The target is 8-oxo-dGTP diphosphatase from Thermoplasmata.

Target sequence: MVEVSAGIIIHDSKILCFQKGVVKHPYLSNKWEFPGGKAEKGEDPKDTIIRELSEELRMDISHQKIEFLCDTEYDYPDFHLLMHSFLIFVNDPQFTLTEHISSKWCTVEELNEIDWAEADKAVVKAIEEYYA

Starting minibinder sequence: VADGLLSATELFAALRELRRARGVTSLVYSPEEKEIYEAYDRARREVDTEEGYERARRRVRELIERFGGSDLVPILRDLLESIDAAWRAQQ

Structure prediction before any mutation:
Amino acid sequence: MVEVSAGIIIHDSKILCFQKGVVKHPYLSNKWEFPGGKAEKGEDPKDTIIRELSEELRMDISHQKIEFLCDTEYDYPDFHLLMHSFLIFVNDPQFTLTEHISSKWCTVEELNEIDWAEADKAVVKAIEEYYA
Amino acid sequence: VADGLLSATELFAALRELRRARGVTSLVYSPEEKEIYEAYDRARREVDTEEGYERARRRVRELIERFGGSDLVPILRDLLESIDAAWRAQQ
């Protein structure tokens, strides 16, 4: 089991979506995802997402509103994923891409137009449910 | 991680098991379930001082009282016991 945290960055009711580049697993290459990653030893999921967004986006969310949204699971061919997803309401939308190749601010309705990695599709549905 | 305190992994596993047992199909955690995570998150940051420990205990006790007959209460009791254990481990 691979346990990760993901962050759903929200500013002015829009959601920031990110595209991966070419990666080891072909089913993830060039797919869109919410940023995040695996916990370091002893790291709580909330602390994981704070660290990952600093690393991946140069975004400091330590003083922002962070709300737990959902747990989701997915069976990829090579591993089982458990993902803890957090809503992150940011006052300052500025960021720097350090790992992802593209980004897009989307309305909730526009999320259905994005070519999501399979595991992230459940998170999109959770977002839609949250805003319903 | 504080000795004796539930891990996030253990807390989320307990919540997922309860949701399965209830037949919950919603992806989004309920306000009550989110309050439990928030109480846990505050506790892990606070149990290193006497004032923080007392606040963490009080918050969880208030949730237990408010949630009354809910089947979330056993999870809250486990959390409360782990807060006490974590504080004792630091003494």

Every structure and binding outcome described here was predicted by computation, and none was measured.

## Variant 1: positions 27, 34 and 37

The predicted affinity conferred by L27I, K34H and Y37K trailed far behind that of the starting design, which remained the incumbent. Originally, the binder's loop residue L27 had rested against target K125 and A126, its backbone hydrogen-bonded to E129. On binder helix 2, K34 had paired with target E67, while Y37 had covered F68 and F86 and hydrogen-bonded to D44. The variant could not be placed reliably, so its contacts were unknown and no single substitution could be blamed.

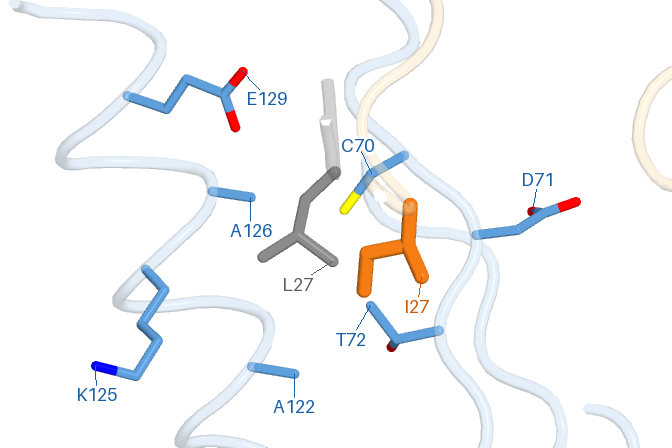
L27I laid onto the earlier design's pose near target K125, A126 and E129, with the old side chain gray, the new one orange and target residues blue. These views use one predicted model apiece and draw its polar contacts as dashes; the description keeps to bonds found in a majority of the models.

## Variant 2: positions 16, 28 and 44

Given R16M, V28K and R44K, the model expected greatly diminished binding. R16, on binder helix 1, had formed a salt bridge with target D71, and R44, on helix 2, had done so with D44 and D47. The loop's V28 had nestled among target L69, A126, E129 and Y130. No trustworthy complex emerged. Methionine cannot keep a salt bridge, and lysine brings charge into largely nonpolar surroundings, so either might have contributed.

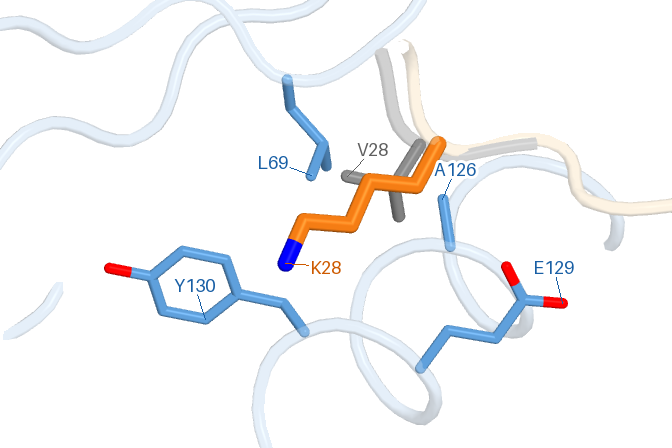
V28K beside target L69, A126, E129 and Y130.

## Variant 3: positions 18, 27 and 41

What L18Q, L27A and D41F did, basically, was reduce predicted binding. Binder position 18, on helix 1, had no consistent target contact before or after. A27 kept target A126 and the backbone bond to E129 but no longer reached K125. On helix 2, F41 lay against target D44 and P45, giving up the aspartate's salt bridge to K46, and binder Y37 lost its bond to D44. These losses may have outweighed the new packing.

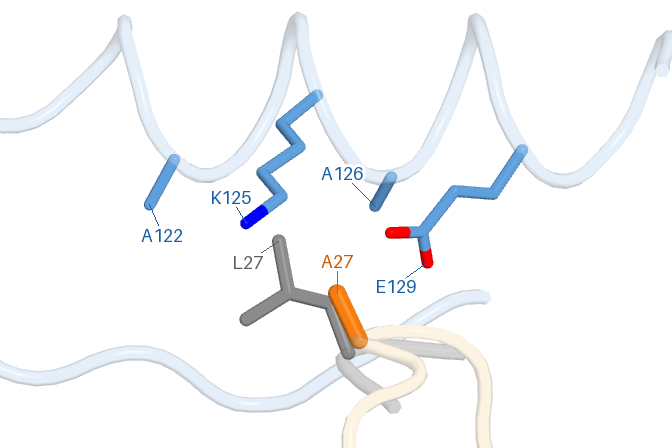
L27A near target A122, K125, A126 and E129.

## Variant 4: positions 12, 29 and 34

For F12V, Y29R and K34Q, the computed call was much worse. F12, on binder helix 1, had sat against target P45, F68, D71 and H84. The loop's Y29 had stretched across target F68, C70 and D71, hydrogen-bonding to D71 and pairing backbones with L69. The model found no dependable arrangement, plausibly because both aromatic rings disappeared along with the charge that binder K34 offered E67.

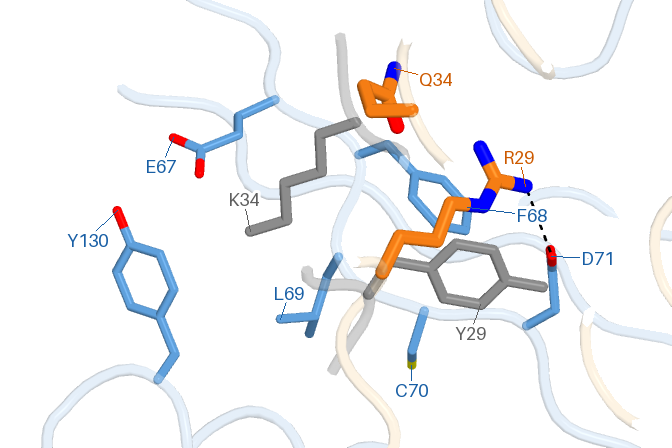
Y29R and K34Q beside target E67, F68, L69, C70 and D71.

## Variant 5: position 41

The binder bearing D41Y far outperformed the incumbent in the prediction and replaced it. Binder D41 had made a salt bridge with target K46, but at the price of sitting near the like-charged D44. Tyrosine spread over target D44, K46 and D47 and hydrogen-bonded to D47. Binder Y37 gained a bond to the K46 backbone, although R44 lost its salt bridge to D47. Relieving the repulsion while covering this acidic patch with a polar ring probably explained the gain.

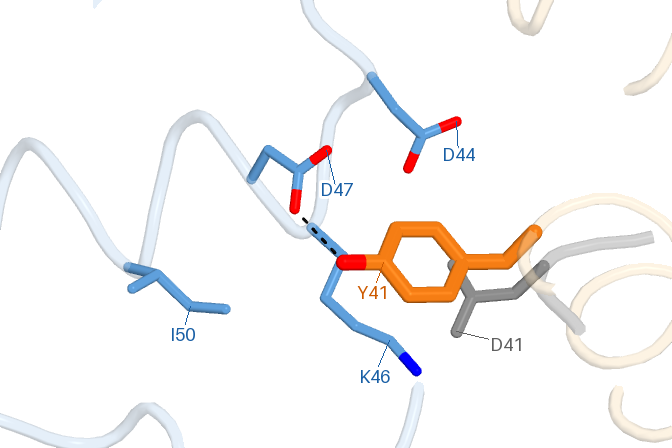
D41Y among target D44, K46, D47 and I50.

## Variant 6: position 12

The modelled affinity conferred by F12Y fell far short of the incumbent's. The phenylalanine had contacted target F68 and H84, whereas tyrosine lay against D71, E73 and L82, hydrogen-bonding to E73. Binder R16 switched its salt bridge from D71 to E73 and let go of L82. In this background, the new polar contacts apparently did not repay what the rearrangement cost.

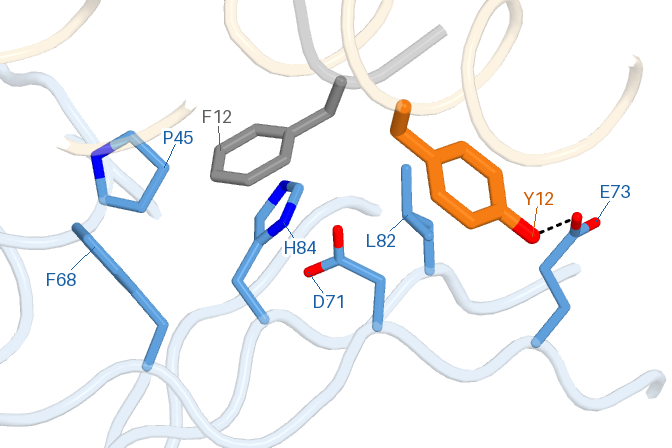
F12Y amid target F68, D71, E73, L82 and H84.

## Variant 7: positions 27, 40 and 44

With L27N, Y40W and R44F, the model expected binding to be sharply diminished. Binder Y40, on helix 2, had only grazed target D44, while R44 had leaned on D44 and hydrogen-bonded to the G42 backbone. No credible pose was found. A polar residue in place of the leucine beside target A126, and greasy rings beside an aspartate, both looked like poor matches, though neither was tested separately.

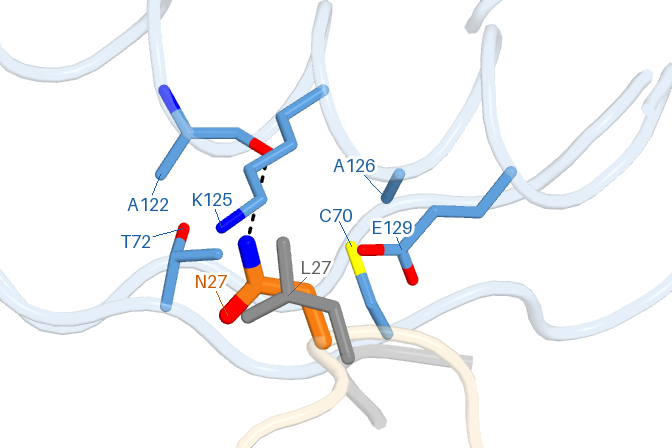
L27N near target A122, K125, A126 and E129.

## Variant 8: position 29

Y29S, in essence, cut predicted binding severely. Serine preserved the backbone pairing with target L69 and still touched F68, but it lost C70 and D71, including the hydrogen bond to the latter. Binder Y37 and Y41 also shed some packing. The backbone bond alone therefore seemed insufficient, with the tyrosine side chain supplying much of the grip on this target strand.

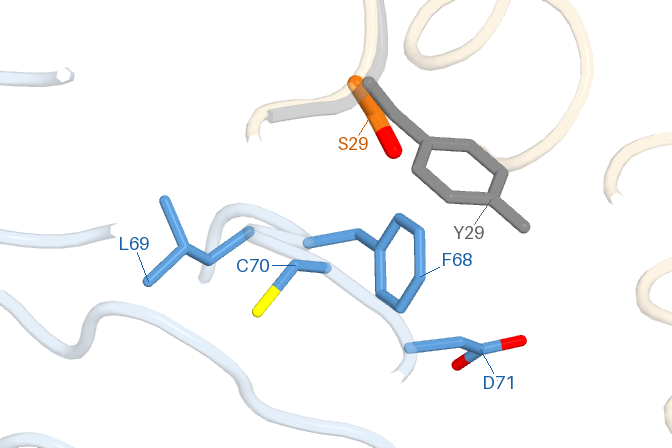
Y29S against target F68, L69, C70 and D71.

## Variant 9: positions 28, 41 and 44

The predicted verdict on V28R, Y41E and R44H was far worse, and the complex was too uncertain to read contacts from. Arginine introduced bulk and charge where valine had fitted against target L69 and Y130. Glutamate returned a negative charge to the site facing target D44 and D47, just as the binder's nearby arginine was removed. Any of these could have hurt.

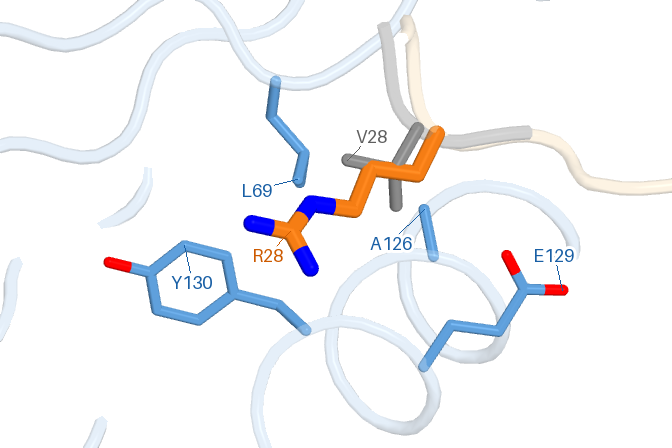
V28R beside target L69, A126, E129 and Y130.

## Variant 10: position 9

The binder bearing T9I was predicted to underperform the incumbent by a wide margin. T9, on helix 1, had hydrogen-bonded to target E3, which isoleucine could only press against. Farther away, binder Y37 lost its hold on target D44, and K34 its packing against E67. A larger nonpolar group may have been awkward beside the carboxylate and disturbed how the binder sat.

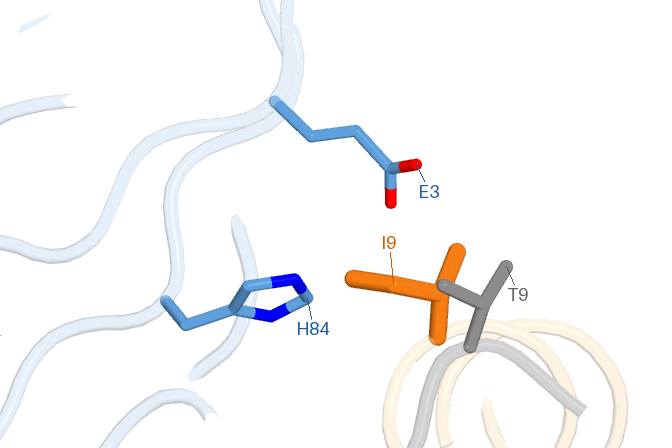
T9I near target E3 and H84.

## Variant 11: positions 27, 28 and 34

The computed affinity conferred by L27K, V28Q and K34M lagged far behind the incumbent's. The binder loop's leucine and valine, which had met the target helix around A126, both became polar, and methionine removed the charge that had paired with target E67. Without a reliable structure, lost hydrophobic contact was only a likely part of the explanation.

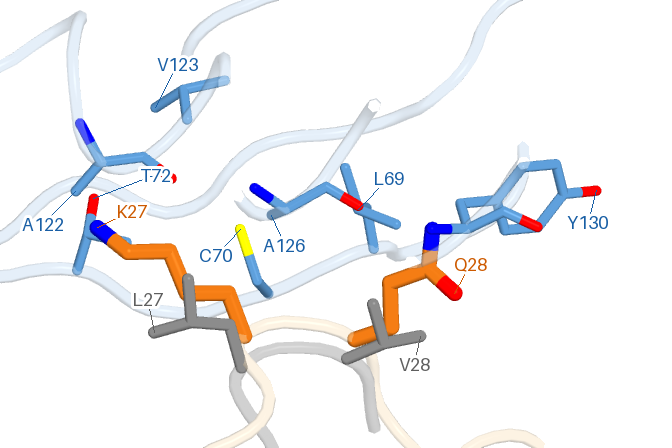
L27K and V28Q laid onto the earlier design's pose near target L69, A122, A126 and Y130.

## Variant 12: position 40

Given Y40R, the model expected essentially unaltered binding, and the incumbent stayed. Arginine turned a glancing contact with target D44 into a salt bridge, and binder R44 regained its pairing with D47. However, binder Y37 lost its packing against target D44 and F68, so the gains and losses may have cancelled.

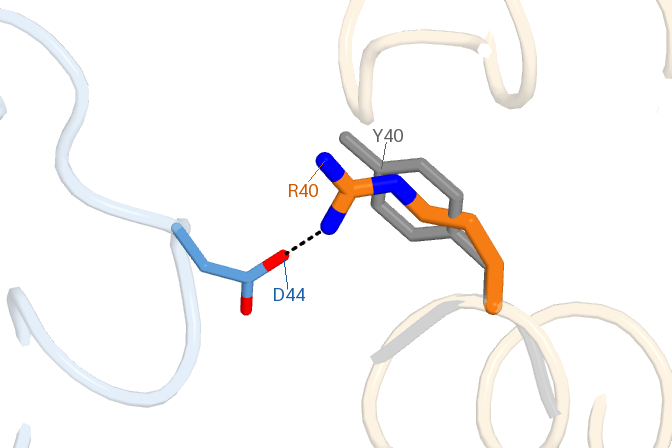
Y40R facing target D44.

## Variant 13: positions 12, 16 and 41

The effect of F12L, R16H and Y41D was a steep drop in predicted binding. Leucine retained target F68 but not H84, and histidine made no lasting contact where arginine had engaged D71 and L82. Aspartate recovered the salt bridge to target K46 but surrendered the tyrosine's contacts with D44 and D47. Both binder helices thus lost contacts, and the variant undid a substitution already predicted to help.

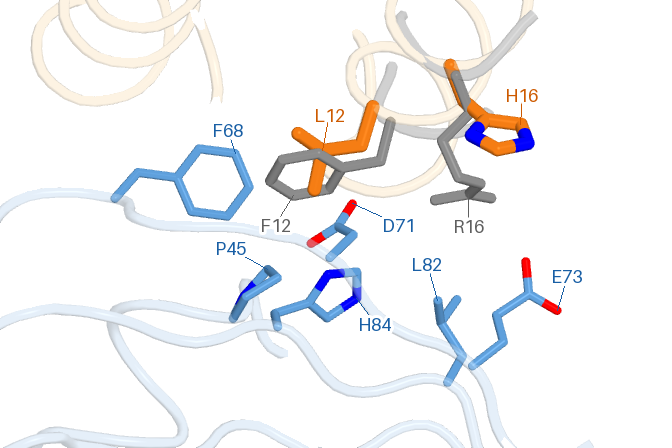
F12L and R16H near target F68, D71, L82 and H84.

## Variant 14: positions 12, 28 and 41

For F12W, V28I and Y41F, the model's call was much worse. The binder shifted on the target. Tryptophan left F68 and H84 for D71, E73 and L82, isoleucine lost A126, and F41 touched D44 and P45 with no hydroxyl to offer D47. Extra bulk at 12 and 28 may have forced the movement, but the three effects could not be separated.

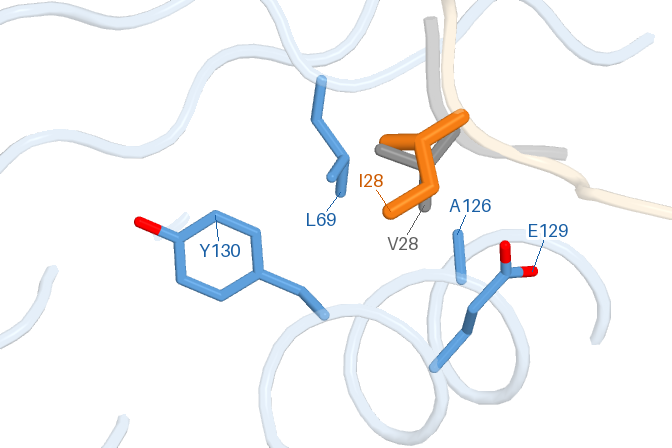
V28I beside target L69, A126, E129 and Y130.

## Variant 15: positions 12, 28 and 40

The binder bearing F12Y, V28A and Y40R outperformed the incumbent in the model, and all three substitutions were carried forward. Y12 again left target F68 and H84 to hydrogen-bond with E73, which binder R16 also took as its partner, and R40 paired with D44. A28 gave up target L69 and Y130, kept A126 and made a backbone hydrogen bond to E129. Binder S26 lost its own bond to E129, while L27 reached A122.

Alone, F12Y had been strongly unfavorable and Y40R neutral, so context mattered. The smaller alanine perhaps let the loop settle in a way that suited Y12, but V28A was never tested by itself.

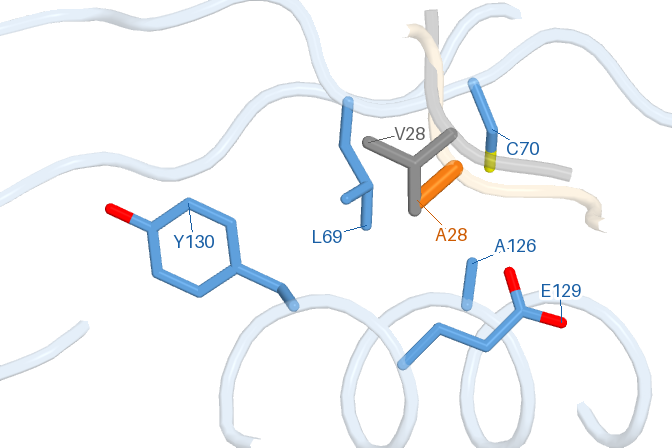
V28A near target L69, A126, E129 and Y130.

## Variant 16: position 34

The predicted affinity conferred by K34Y trailed that of the new incumbent. Tyrosine lay against target E67 and F68 just as lysine had, but could not form the salt bridge to E67. With the other contacts unchanged, the missing charge was the likeliest cause.

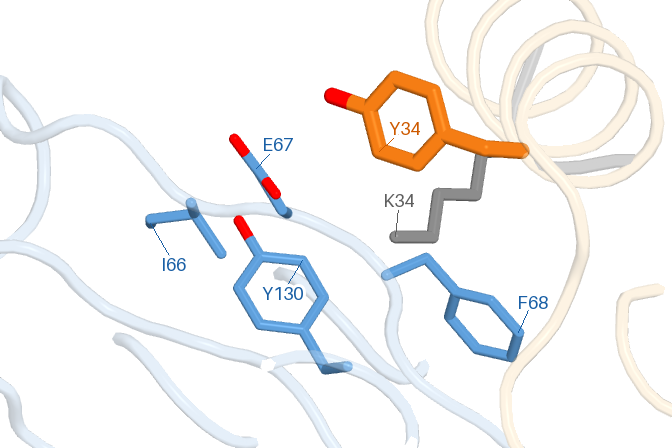
K34Y beside target E67 and F68.

## Variant 17: position 9

With T9A, the model expected about the same binding, and threonine was retained. Alanine lost the hydrogen bond to target E3 and merely brushed E3, L82 and H84. That bond thus appeared dispensable here, suggesting that isoleucine's earlier penalty, in a different background, owed more to its bulk.

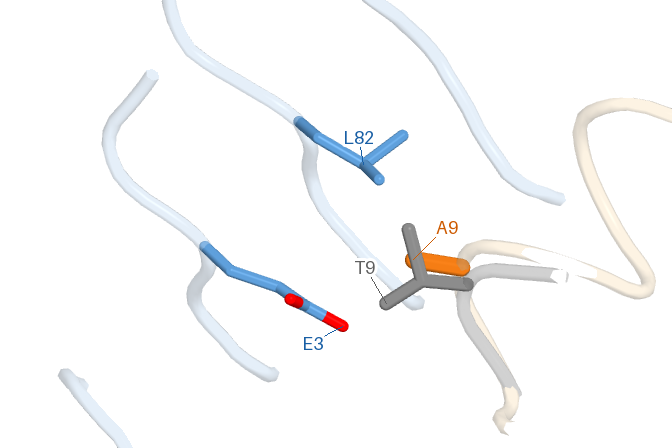
T9A near target E3 and L82.

## Variant 18: position 12

What Y12R did was weaken predicted binding. Arginine still lay along target D71 and L82 and replaced the hydrogen bond to E73 with a salt bridge. Meanwhile, binder T9 lost target E3, and A28 its packing against A126. A flexible charged chain may have braced the interface less well than a ring.

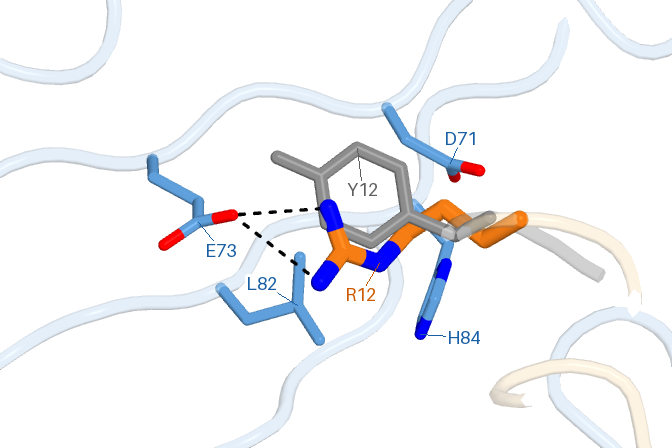
Y12R among target D71, E73, L82 and H84.

## What the predictions favor

The best design was variant 15, carrying F12Y, V28A, Y40R and D41Y. Its interface was modelled with confidence, and it was predicted to bind far better than the start.

Final sequence: VADGLLSATELYAALRELRRARGVTSLAYSPEEKEIYEARYRARREVDTEEGYERARRRVRELIERFGGSDLVPILRDLLESIDAAWRAQQ

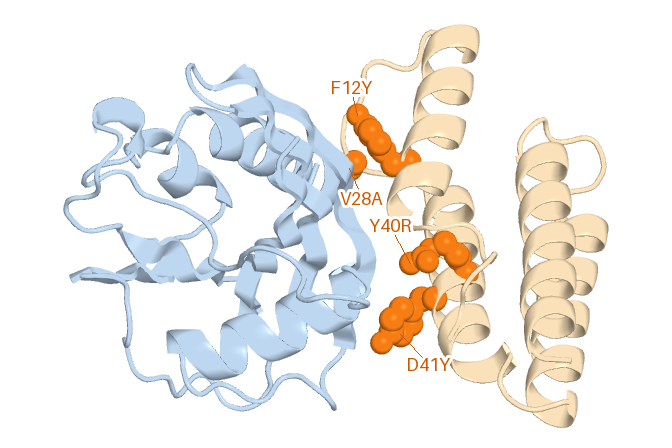
The whole final complex, with the target pale blue, the binder pale orange and side chains that differ from the start as orange spheres.

The clearest predicted preferences were for tyrosine at binder 29, along the target strand from F68 to D71, and at binder 41, over D44, K46 and D47. A positive charge was favored at 34, opposite E67. The best design also faced target acids with arginines at 16, 40 and 44, though 40 was neutral alone and the others were never changed singly.

Position 12 favored an aromatic ring, with phenylalanine preferred until tyrosine arrived together with A28 and R40. The loop did best with leucine at 27 and a small nonpolar residue at 28, both against the target helix around A126. Position 9 accepted threonine or alanine.

The predictions argued against serine at 29, isoleucine at 9, arginine at 12 and acidic residues at 41. Polar or charged side chains at 27 and 28 also looked risky, although that evidence came only from combined substitutions.